# Fitting a minibinder around a tryptophan on a pentapeptide repeat protein

A tryptophan lies on the surface of this pentapeptide repeat-containing protein from Oscillatoriales, in a site it shares with isoleucines, a leucine, two tyrosines and several arginines. A 68-residue minibinder was mutated against this site, with each step applied to the working design, the best version so far. All structures and effects here were computed, not measured: each outcome came from comparing predicted interfaces.

Target sequence: MNTGELLERYARGERDFSGLDLHQVNLAGAILWRANFADANLVKSNLKGTILIRADLSQVDLRGALLAKADLRLAKLSLADLRGADLSGADLRYTNLQGANLTGAFLHRADLTGADLSDTNLTDAVLTEAILSQVDLSKTIVQNVRLNPAIEAALEETTDYQTANFL

Starting binder: SKADDQREILQDLVKLVEKAMKANPKLKKGFSKKKRKRAMELMESDDVDDLMEGIDLMEEVWEAMGAA

Backbone model:
């Protein structure tokens, strides 16, 4: 399914695109709120600036996808594979990222306010200037995470080994 | 706050619906003025459940425009 066909179907009221092979599809800037992409292959797709408010992206393969400045507010990304994805400047407020794999993902300036990061893997992720308000990282894998240098310096002054895992 | 964040979502959804109808006036046939009016009333609330109801209503408006 190509971009034109997907967007035409969405415009007609279709929402179920689950399990489809959409690798490398170009959906940049598309309005796809509440679209169901559960279990879809979106490897290396272009989703820059895409409106995905309340979309279902559970168990999606988004490895290497371009999601810069995408609007993912209230989206479901549980168990998604986001390894190496570019989420720079994405709006991820109140997303469900439970169990997602964000290893090596770029989250520079992403807004993760209120996101559920339980069981999420952030190993090697870049979170410089990310907003982490109302986020609980106690059950998140945070090995070698890059954070805002000021926050990293403050955490290095503590003796709490859990917070030291942000390094 | 969470209420402020959800109000912002609802505001953005209303703007997207209005922009779509301006770009394609034929979508007005599926547009529910009643549901939009109720969503705008709920937008003034500080109750998260009311704001989520407003978001749900605007999604129904959007769905109906797509099916028309």
């Amino acid at each position: 399914m190509n971009t034109g066909e997907l967007l035409e179907r969405y415009a007609r009221g279709e929402r179920d695109f689950s399990g489809l092979d959409l690798h490398q599809v170009n959906l940049a800037g598309a309005i796809l709120w509440r679209a169901n992409f559960a279990d879809a292959n979106l490897v290396k797709s272009n989703l820059k600036g895409t409106i995905l408010i309340r979309a279902d992206l559970s168990q999606v393969d988004l490895r290497g996808a371009l999601l810069a400045k995408a609007d993912l507010r209230l989206a479901k990304l549980s168990l998604a594979d986001l390894r190496g994805a570019d989420l720079s400047g994405a709006d991820l407020r109140y997303t469900n990222l439970q169990g997602a794999n964000l290893t090596g993902a770029f989250l520079h300036r992403a807004d993760l306010t209120g996101a559920d990061l339980s069981d999420t893997n952030l190993t090697d992720a870049v979170l410089t200037e990310a907003i982490l308000s109302q986020v609980d990282l106690s059950k998140t894998i945070v090995q070698n995470v890059r954070l805002n240098p000021a926050i990293e310096a403050a955490l290095e002054e503590t003796t709490d080994y859990q917070t030291a895992n942000f390094l | 706050s969470k209420a402020d964040d959800q109000r912002e979502i609802l505001q953005d959804l209303v703007k997207l619906v209005e922009k779509a109808m301006k770009a394609n006036p034929k979508l007005k046939k599926g547009f529910s003025k009643k549901k939009r009016k109720r969503a705008m009333e709920l937008m003034e609330s500080d109750d998260v459940d009311d704001l989520m109801e407003g978001i749900d209503l605007m999604e129904e408006v959007w769905e109906a425009m797509g099916a028309a």

Two binder helices faced the target. Helix 1 ran from the target's Tyr94 and Arg93, past Leu74 and Arg73, to the tryptophan, Trp33. Helix 4 set its own Trp62 against that tryptophan and offered acidic side chains to the target's Arg15, Arg34 and Arg54.

## Step 1: D5Q

D5Q was predicted to weaken binding sharply. In helix 1, Asp5 had formed a salt bridge with the target's Arg93 while hydrogen-bonding to and resting against Tyr94. With glutamine, which is longer and uncharged, the binder could not be placed reliably, possibly for want of that charge pair. Asp5 stayed.

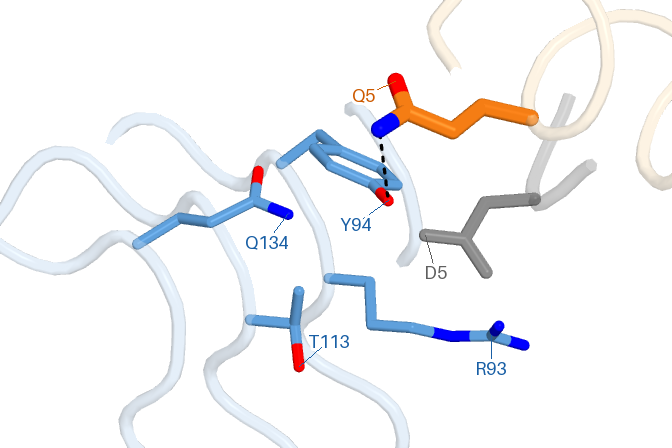
D5Q is shown near target Arg93, Tyr94, Thr113 and Gln134, with the old side chain gray, the new one orange and target residues blue. Each close-up shows one of several predicted models, with close polar atoms joined by dashes; a bond that most other predictions lack is treated as absent in the text.

## Step 2: L13Y+E59R

L13Y+E59R greatly weakened predicted binding and was discarded. The binder's Leu13 and Glu59 had both leaned on target Trp33, and Glu59 had also paired with Arg34 and Arg54. The variant gave no trustworthy complex. Crowding by tyrosine or repulsion between arginines could have been responsible, but this step could not separate them.

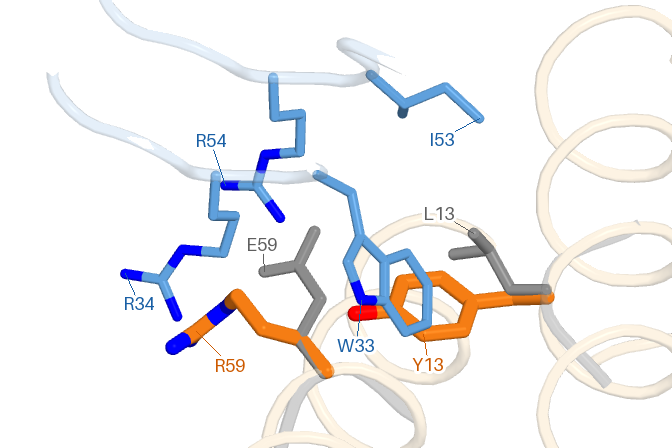
L13Y+E59R is overlaid on the earlier design's pose, with target Trp33, Arg34, Ile53 and Arg54.

## Step 3: I9V+E63D

Together, I9V+E63D were predicted to strengthen binding, and both entered the working design. In helix 1, the smaller Val9 preserved isoleucine's contacts with target Arg73 and Leu74. In helix 4, Glu63 had paired only with target Arg15, whereas Asp63 bridged Arg15 and Arg34.

Elsewhere, the binder's Gln6 met target Leu74, its Leu13 reached Ile53, and its Gly66 made a backbone hydrogen bond with Gly13, although its Trp62 lost touch with Ile31. Neither mutation could be credited alone.

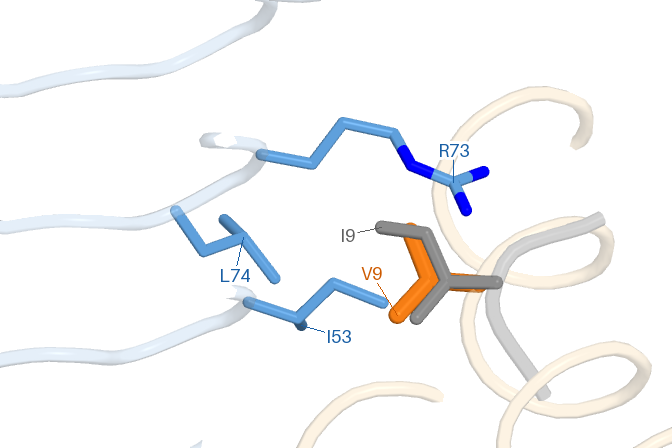
I9V is shown with target Ile53, Arg73 and Leu74.

## Step 4: Q6L

Q6L strengthened predicted binding and was carried forward. Both glutamine and leucine at this helix 1 position lay against the target's Leu74, but leucine offered a wholly nonpolar surface. That better chemical match probably outweighed the loss of contact between the binder's Met52 and the same target leucine.

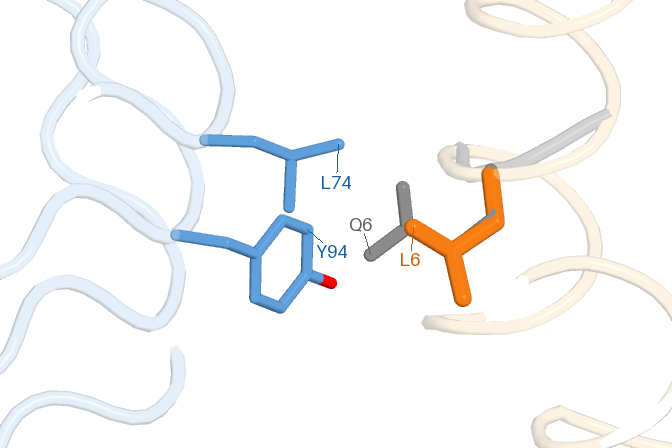
Q6L appears beside target Leu74 and Tyr94.

## Step 5: D63E

The reversal D63E left predicted binding about the same, so Asp63 remained. Its salt bridges to target Arg15 and Arg34 gave way to glancing contact from glutamate. Those bridges apparently added little, hinting that the gain in step 3 owed more to Val9, although the background had since changed.

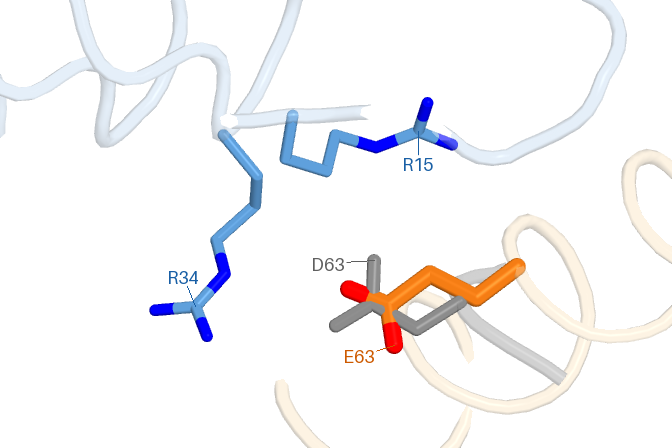
D63E is shown with target Arg15 and Arg34.

## Step 6: E59R

On its own, E59R was predicted to weaken binding severely and was dropped. Glu59 had extended from helix 4 to touch target Trp33 and form salt bridges with Arg34 and Arg54. Arginine left the binder without a dependable placement, most likely because it brought a positive charge up to two others. The tyrosine of step 2 was not needed for such a loss.

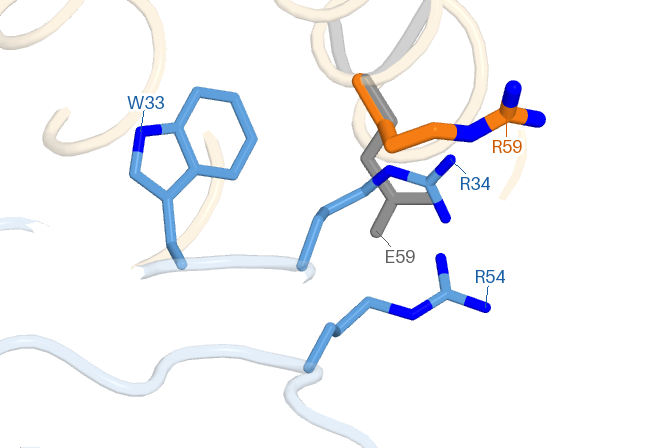
E59R is overlaid on the earlier design's pose, with target Trp33, Arg34 and Arg54.

## Step 7: L6A+L16K

With L6A+L16K, predicted binding weakened drastically, and both leucines were retained. Leu6 had covered target Leu74, while Leu16 had just grazed Ile31, Trp33 and Ile51. The variant's position on the target was uncertain. Alanine removed nonpolar surface and lysine brought a charge toward a hydrophobic patch, so either could have done the damage.

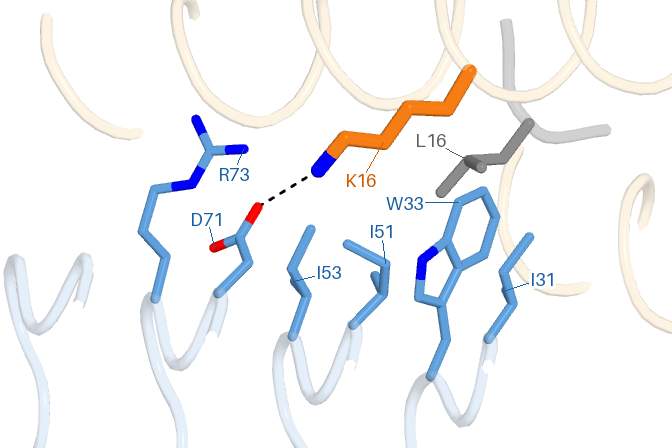
L16K is shown with target Ile31, Trp33, Ile51, Ile53, Asp71 and Arg73.

## Step 8: G66P

G66P made no appreciable difference to predicted binding and was not adopted. At the end of helix 4, Gly66 had hydrogen-bonded to target Gly13, backbone to backbone. Proline, which lacks an amide hydrogen, rested against target Arg12 instead. Either the bond was dispensable or the new contact made up for it.

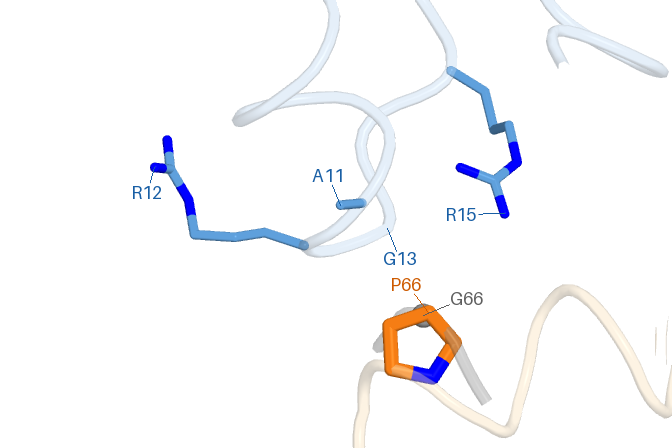
G66P appears near target Ala11, Arg12, Gly13 and Arg15.

## Step 9: V61I

After V61I, predicted binding was essentially unchanged. Neither valine nor isoleucine at this helix 4 position made lasting contact with the target, so the extra methylene presumably had nothing to add to the interface. The working design kept Val61.

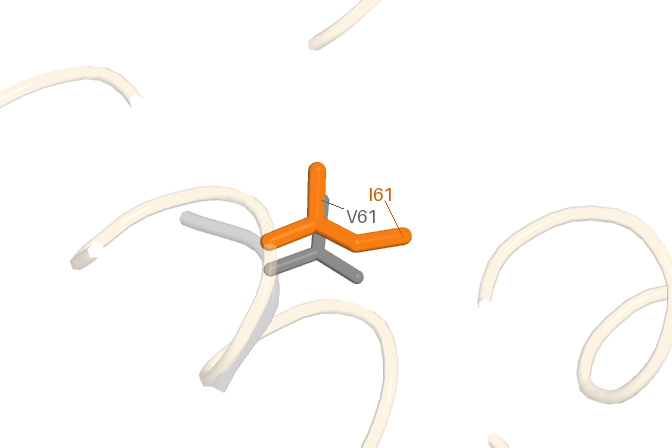
V61I is shown with no target residue close enough to draw.

## Step 10: G66E

G66E was predicted to weaken binding substantially, so Gly66 stayed. Glutamate traded the backbone bond to target Gly13 for contact with Ala11 and a salt bridge to Arg15. Meanwhile, the binder's Trp62 lost both its hydrogen bond and its packing with target Tyr10. Since proline had given up the Gly13 bond harmlessly, the disturbance of Trp62 was the likelier cause. A new salt bridge can come at a neighbour's expense.

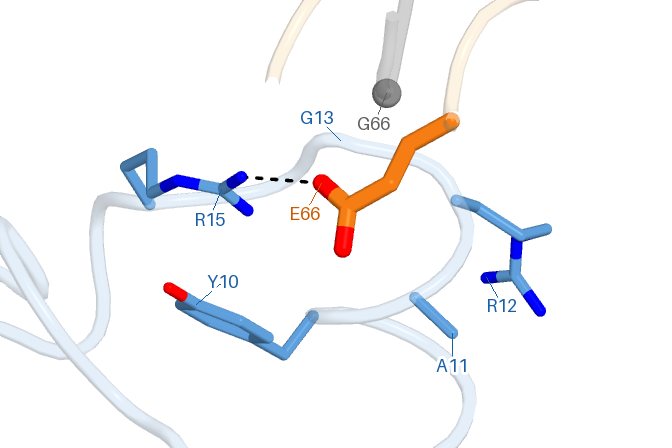
G66E is shown with target Tyr10, Ala11, Arg12, Gly13 and Arg15.

## Step 11: D5W

D5W weakened predicted binding by a wide margin and was set aside. Like aspartate, tryptophan hydrogen-bonded to and lay against target Tyr94, but the salt bridge to Arg93 was gone. Read alongside D5Q, this suggested that a negative charge mattered here and that a large ring could not replace it.

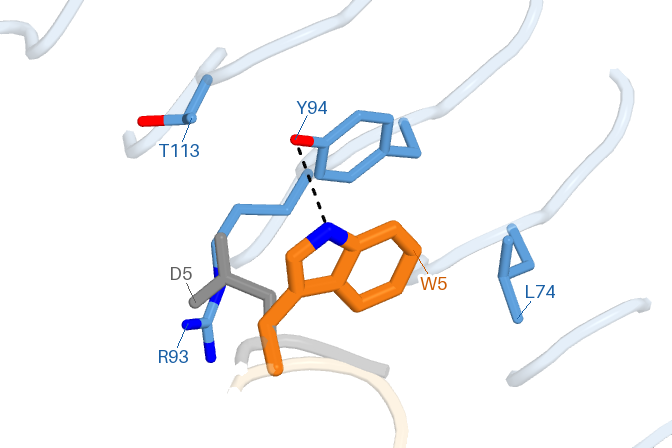
D5W appears among target Leu74, Arg93, Tyr94 and Thr113.

## Step 12: E59D

E59D was predicted to strengthen binding and joined the working design. Aspartate kept the salt bridges to target Arg34 and Arg54, and it hydrogen-bonded to Trp33 where glutamate had only pressed against it. On helix 1, Leu16 now settled against target Trp33 and Ile51, and Val17 also reached Trp33. The shorter acid may have let both helices close more snugly around the tryptophan.

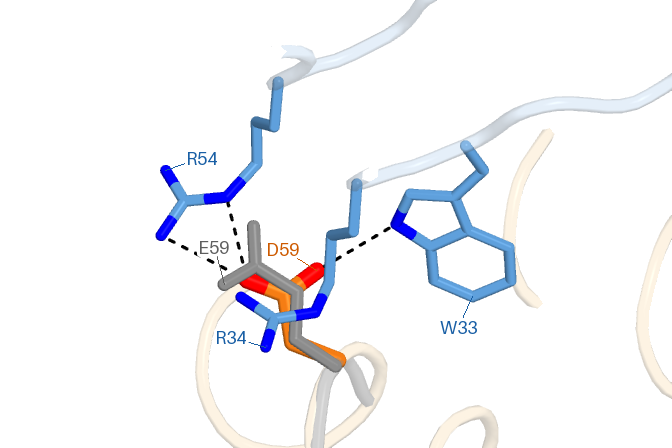
E59D is shown with target Trp33, Arg34 and Arg54.

## Step 13: K2Y+A67Y

The pair K2Y+A67Y weakened predicted binding and was not kept. Tyr2 lay against target Tyr94, as lysine had. Tyr67 found no stable partner, whereas alanine had brushed target Arg12 and Gly13. The binder's Leu16 also slipped off Trp33, which may have contributed, though neither mutation could be singled out.

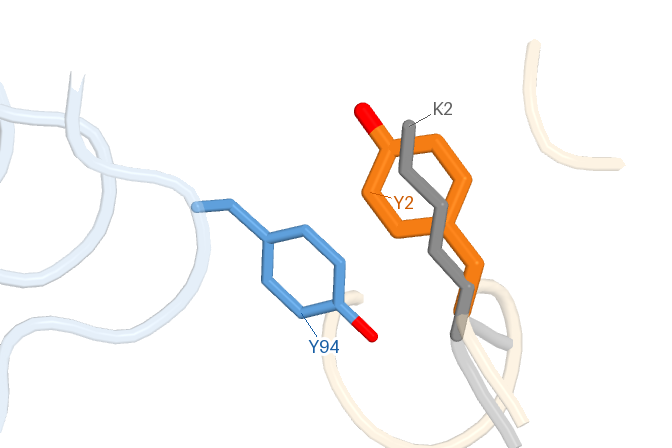
K2Y appears beside target Tyr94.

## Step 14: E8Q

E8Q had little effect on predicted binding, and Glu8 remained. Its salt bridge from helix 1 to target Arg93 disappeared, glutamine only skimmed Arg73, and the binder's Leu16 lost contact with Ile31. The bridge seemed expendable, perhaps because Asp5 already engaged the same arginine.

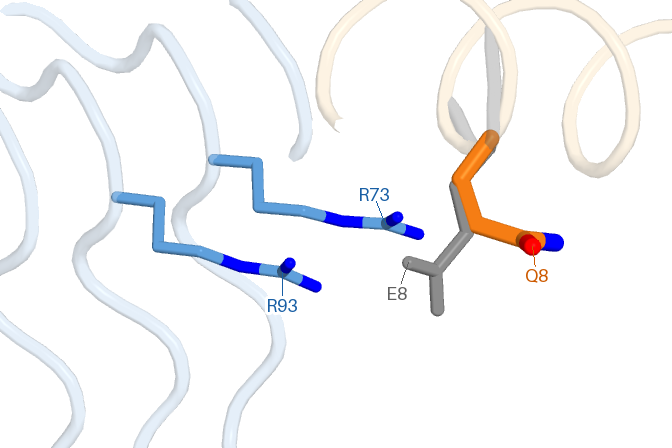
E8Q is shown with target Arg73 and Arg93.

## Step 15: M58L

With M58L, predicted binding held steady. Methionine and leucine both reached from helix 4 to target Trp33, suggesting that either nonpolar side chain could cover this part of the ring. Met58 was retained.

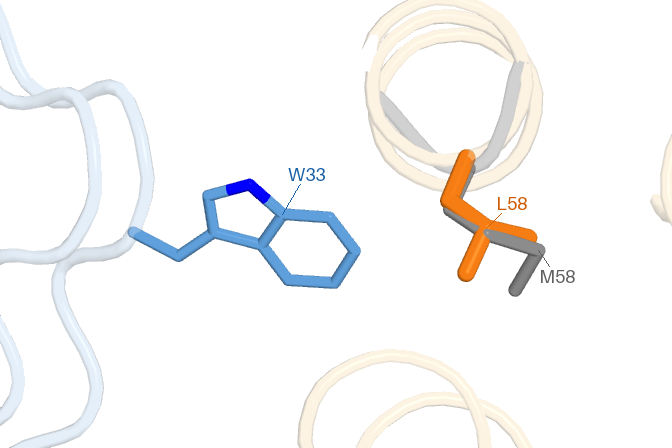
M58L appears next to target Trp33.

## Step 16: E8K

The charge reversal E8K was predicted to leave binding much as it was, and Glu8 again stayed. Like glutamine, lysine gave up the bridge to target Arg93 and scarcely met Arg73, while the binder's Leu16 parted from Ile31. Unlike position 59, this position appeared indifferent to charge despite the nearby arginines.

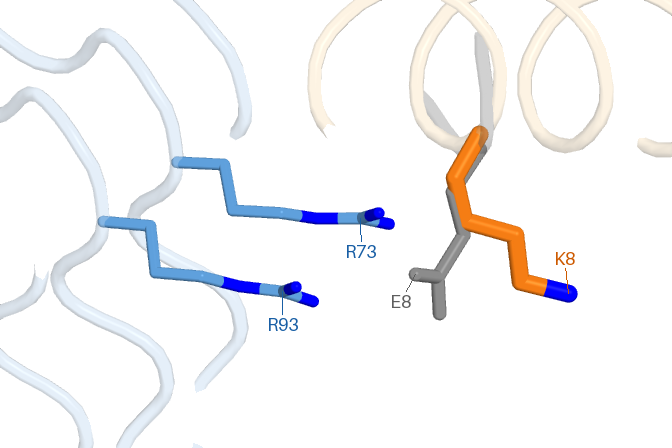
E8K is shown with target Arg73 and Arg93.

## Step 17: L6F

L6F neither strengthened nor weakened predicted binding noticeably, so Leu6 stayed. Phenylalanine kept the contact with target Leu74 and added one with Tyr94, and the binder's Met52 returned to Leu74. The contacts did not explain why this extra packing brought no gain.

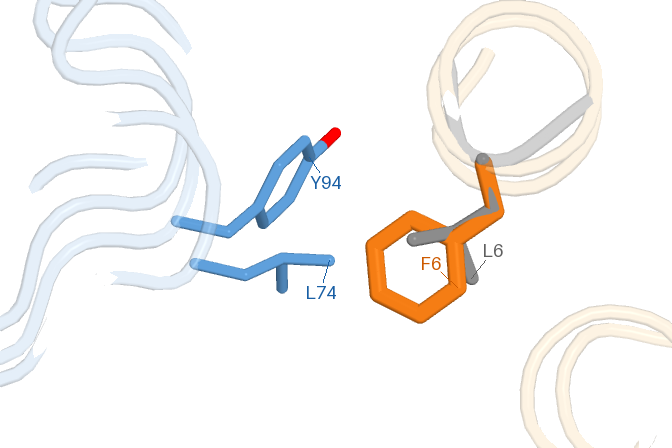
L6F appears beside target Leu74 and Tyr94.

## Step 18: D5E

D5E was predicted to weaken binding, and Asp5 was kept. Glutamate preserved the salt bridge to target Arg93 and the packing against Tyr94, but lost the hydrogen bond to that tyrosine. Taken together, the three replacements suggested that this position needed both the charge and the short reach of aspartate.

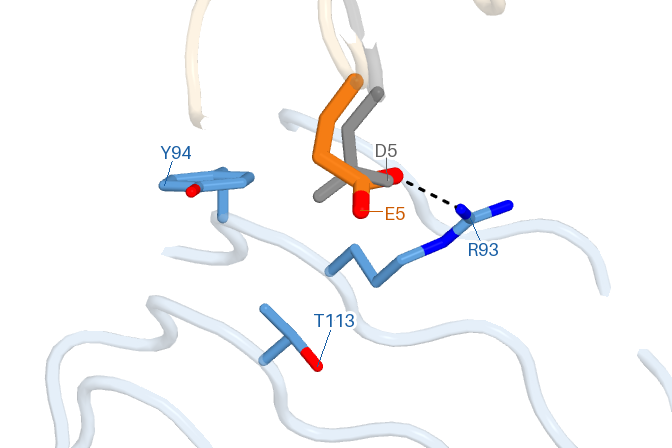
D5E is shown with target Arg93, Tyr94 and Thr113.

## The resulting design

The best design carried Q6L+I9V+E59D+E63D. It was predicted to bind far more strongly than the starting binder, and its interface was modelled with confidence.

Final binder: SKADDLREVLQDLVKLVEKAMKANPKLKKGFSKKKRKRAMELMESDDVDDLMEGIDLMDEVWDAMGAA

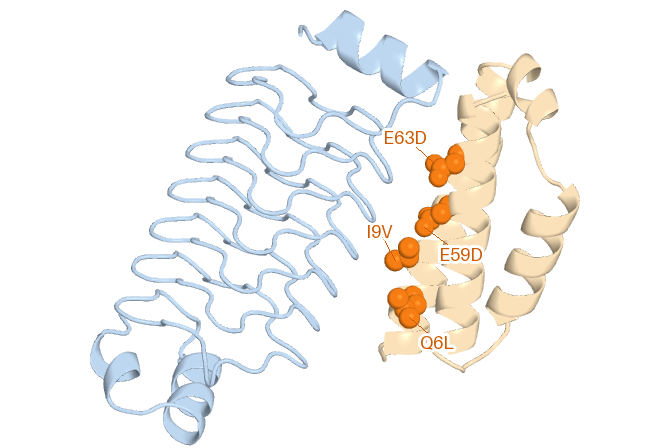
The whole final complex is shown with the target pale blue, the binder pale orange and the side chains that differ from the start as orange spheres.

## What this target wants from a binder

The predictions favored a nonpolar cradle around the target's Trp33 and nearby isoleucines, built from binder Leu13, Leu16, Val17, Trp62 and methionine or leucine at position 58. Target Leu74 was well covered by Val9 and a sizeable hydrophobic residue, leucine or phenylalanine, at position 6.

They also favored two short acids that each combined charge pairing with a hydrogen bond: binder Asp5 at target Arg93 and Tyr94, and binder Asp59 at target Arg34, Arg54 and Trp33. The binder's Asp12 and Asp56 paired with target Arg73 and Arg54 respectively but were never varied, while the salt bridges from positions 8 and 63 appeared optional.

On the binder, the predictions argued against arginine at position 59, against lengthening or neutralizing Asp5, and against glutamate at position 66, which came with the loss of Trp62's hold on target Tyr10. L6A+L16K and K2Y+A67Y were disfavored as pairs. Overall, well-fitted side chains at a few positions did more for predicted binding than simply adding contacts.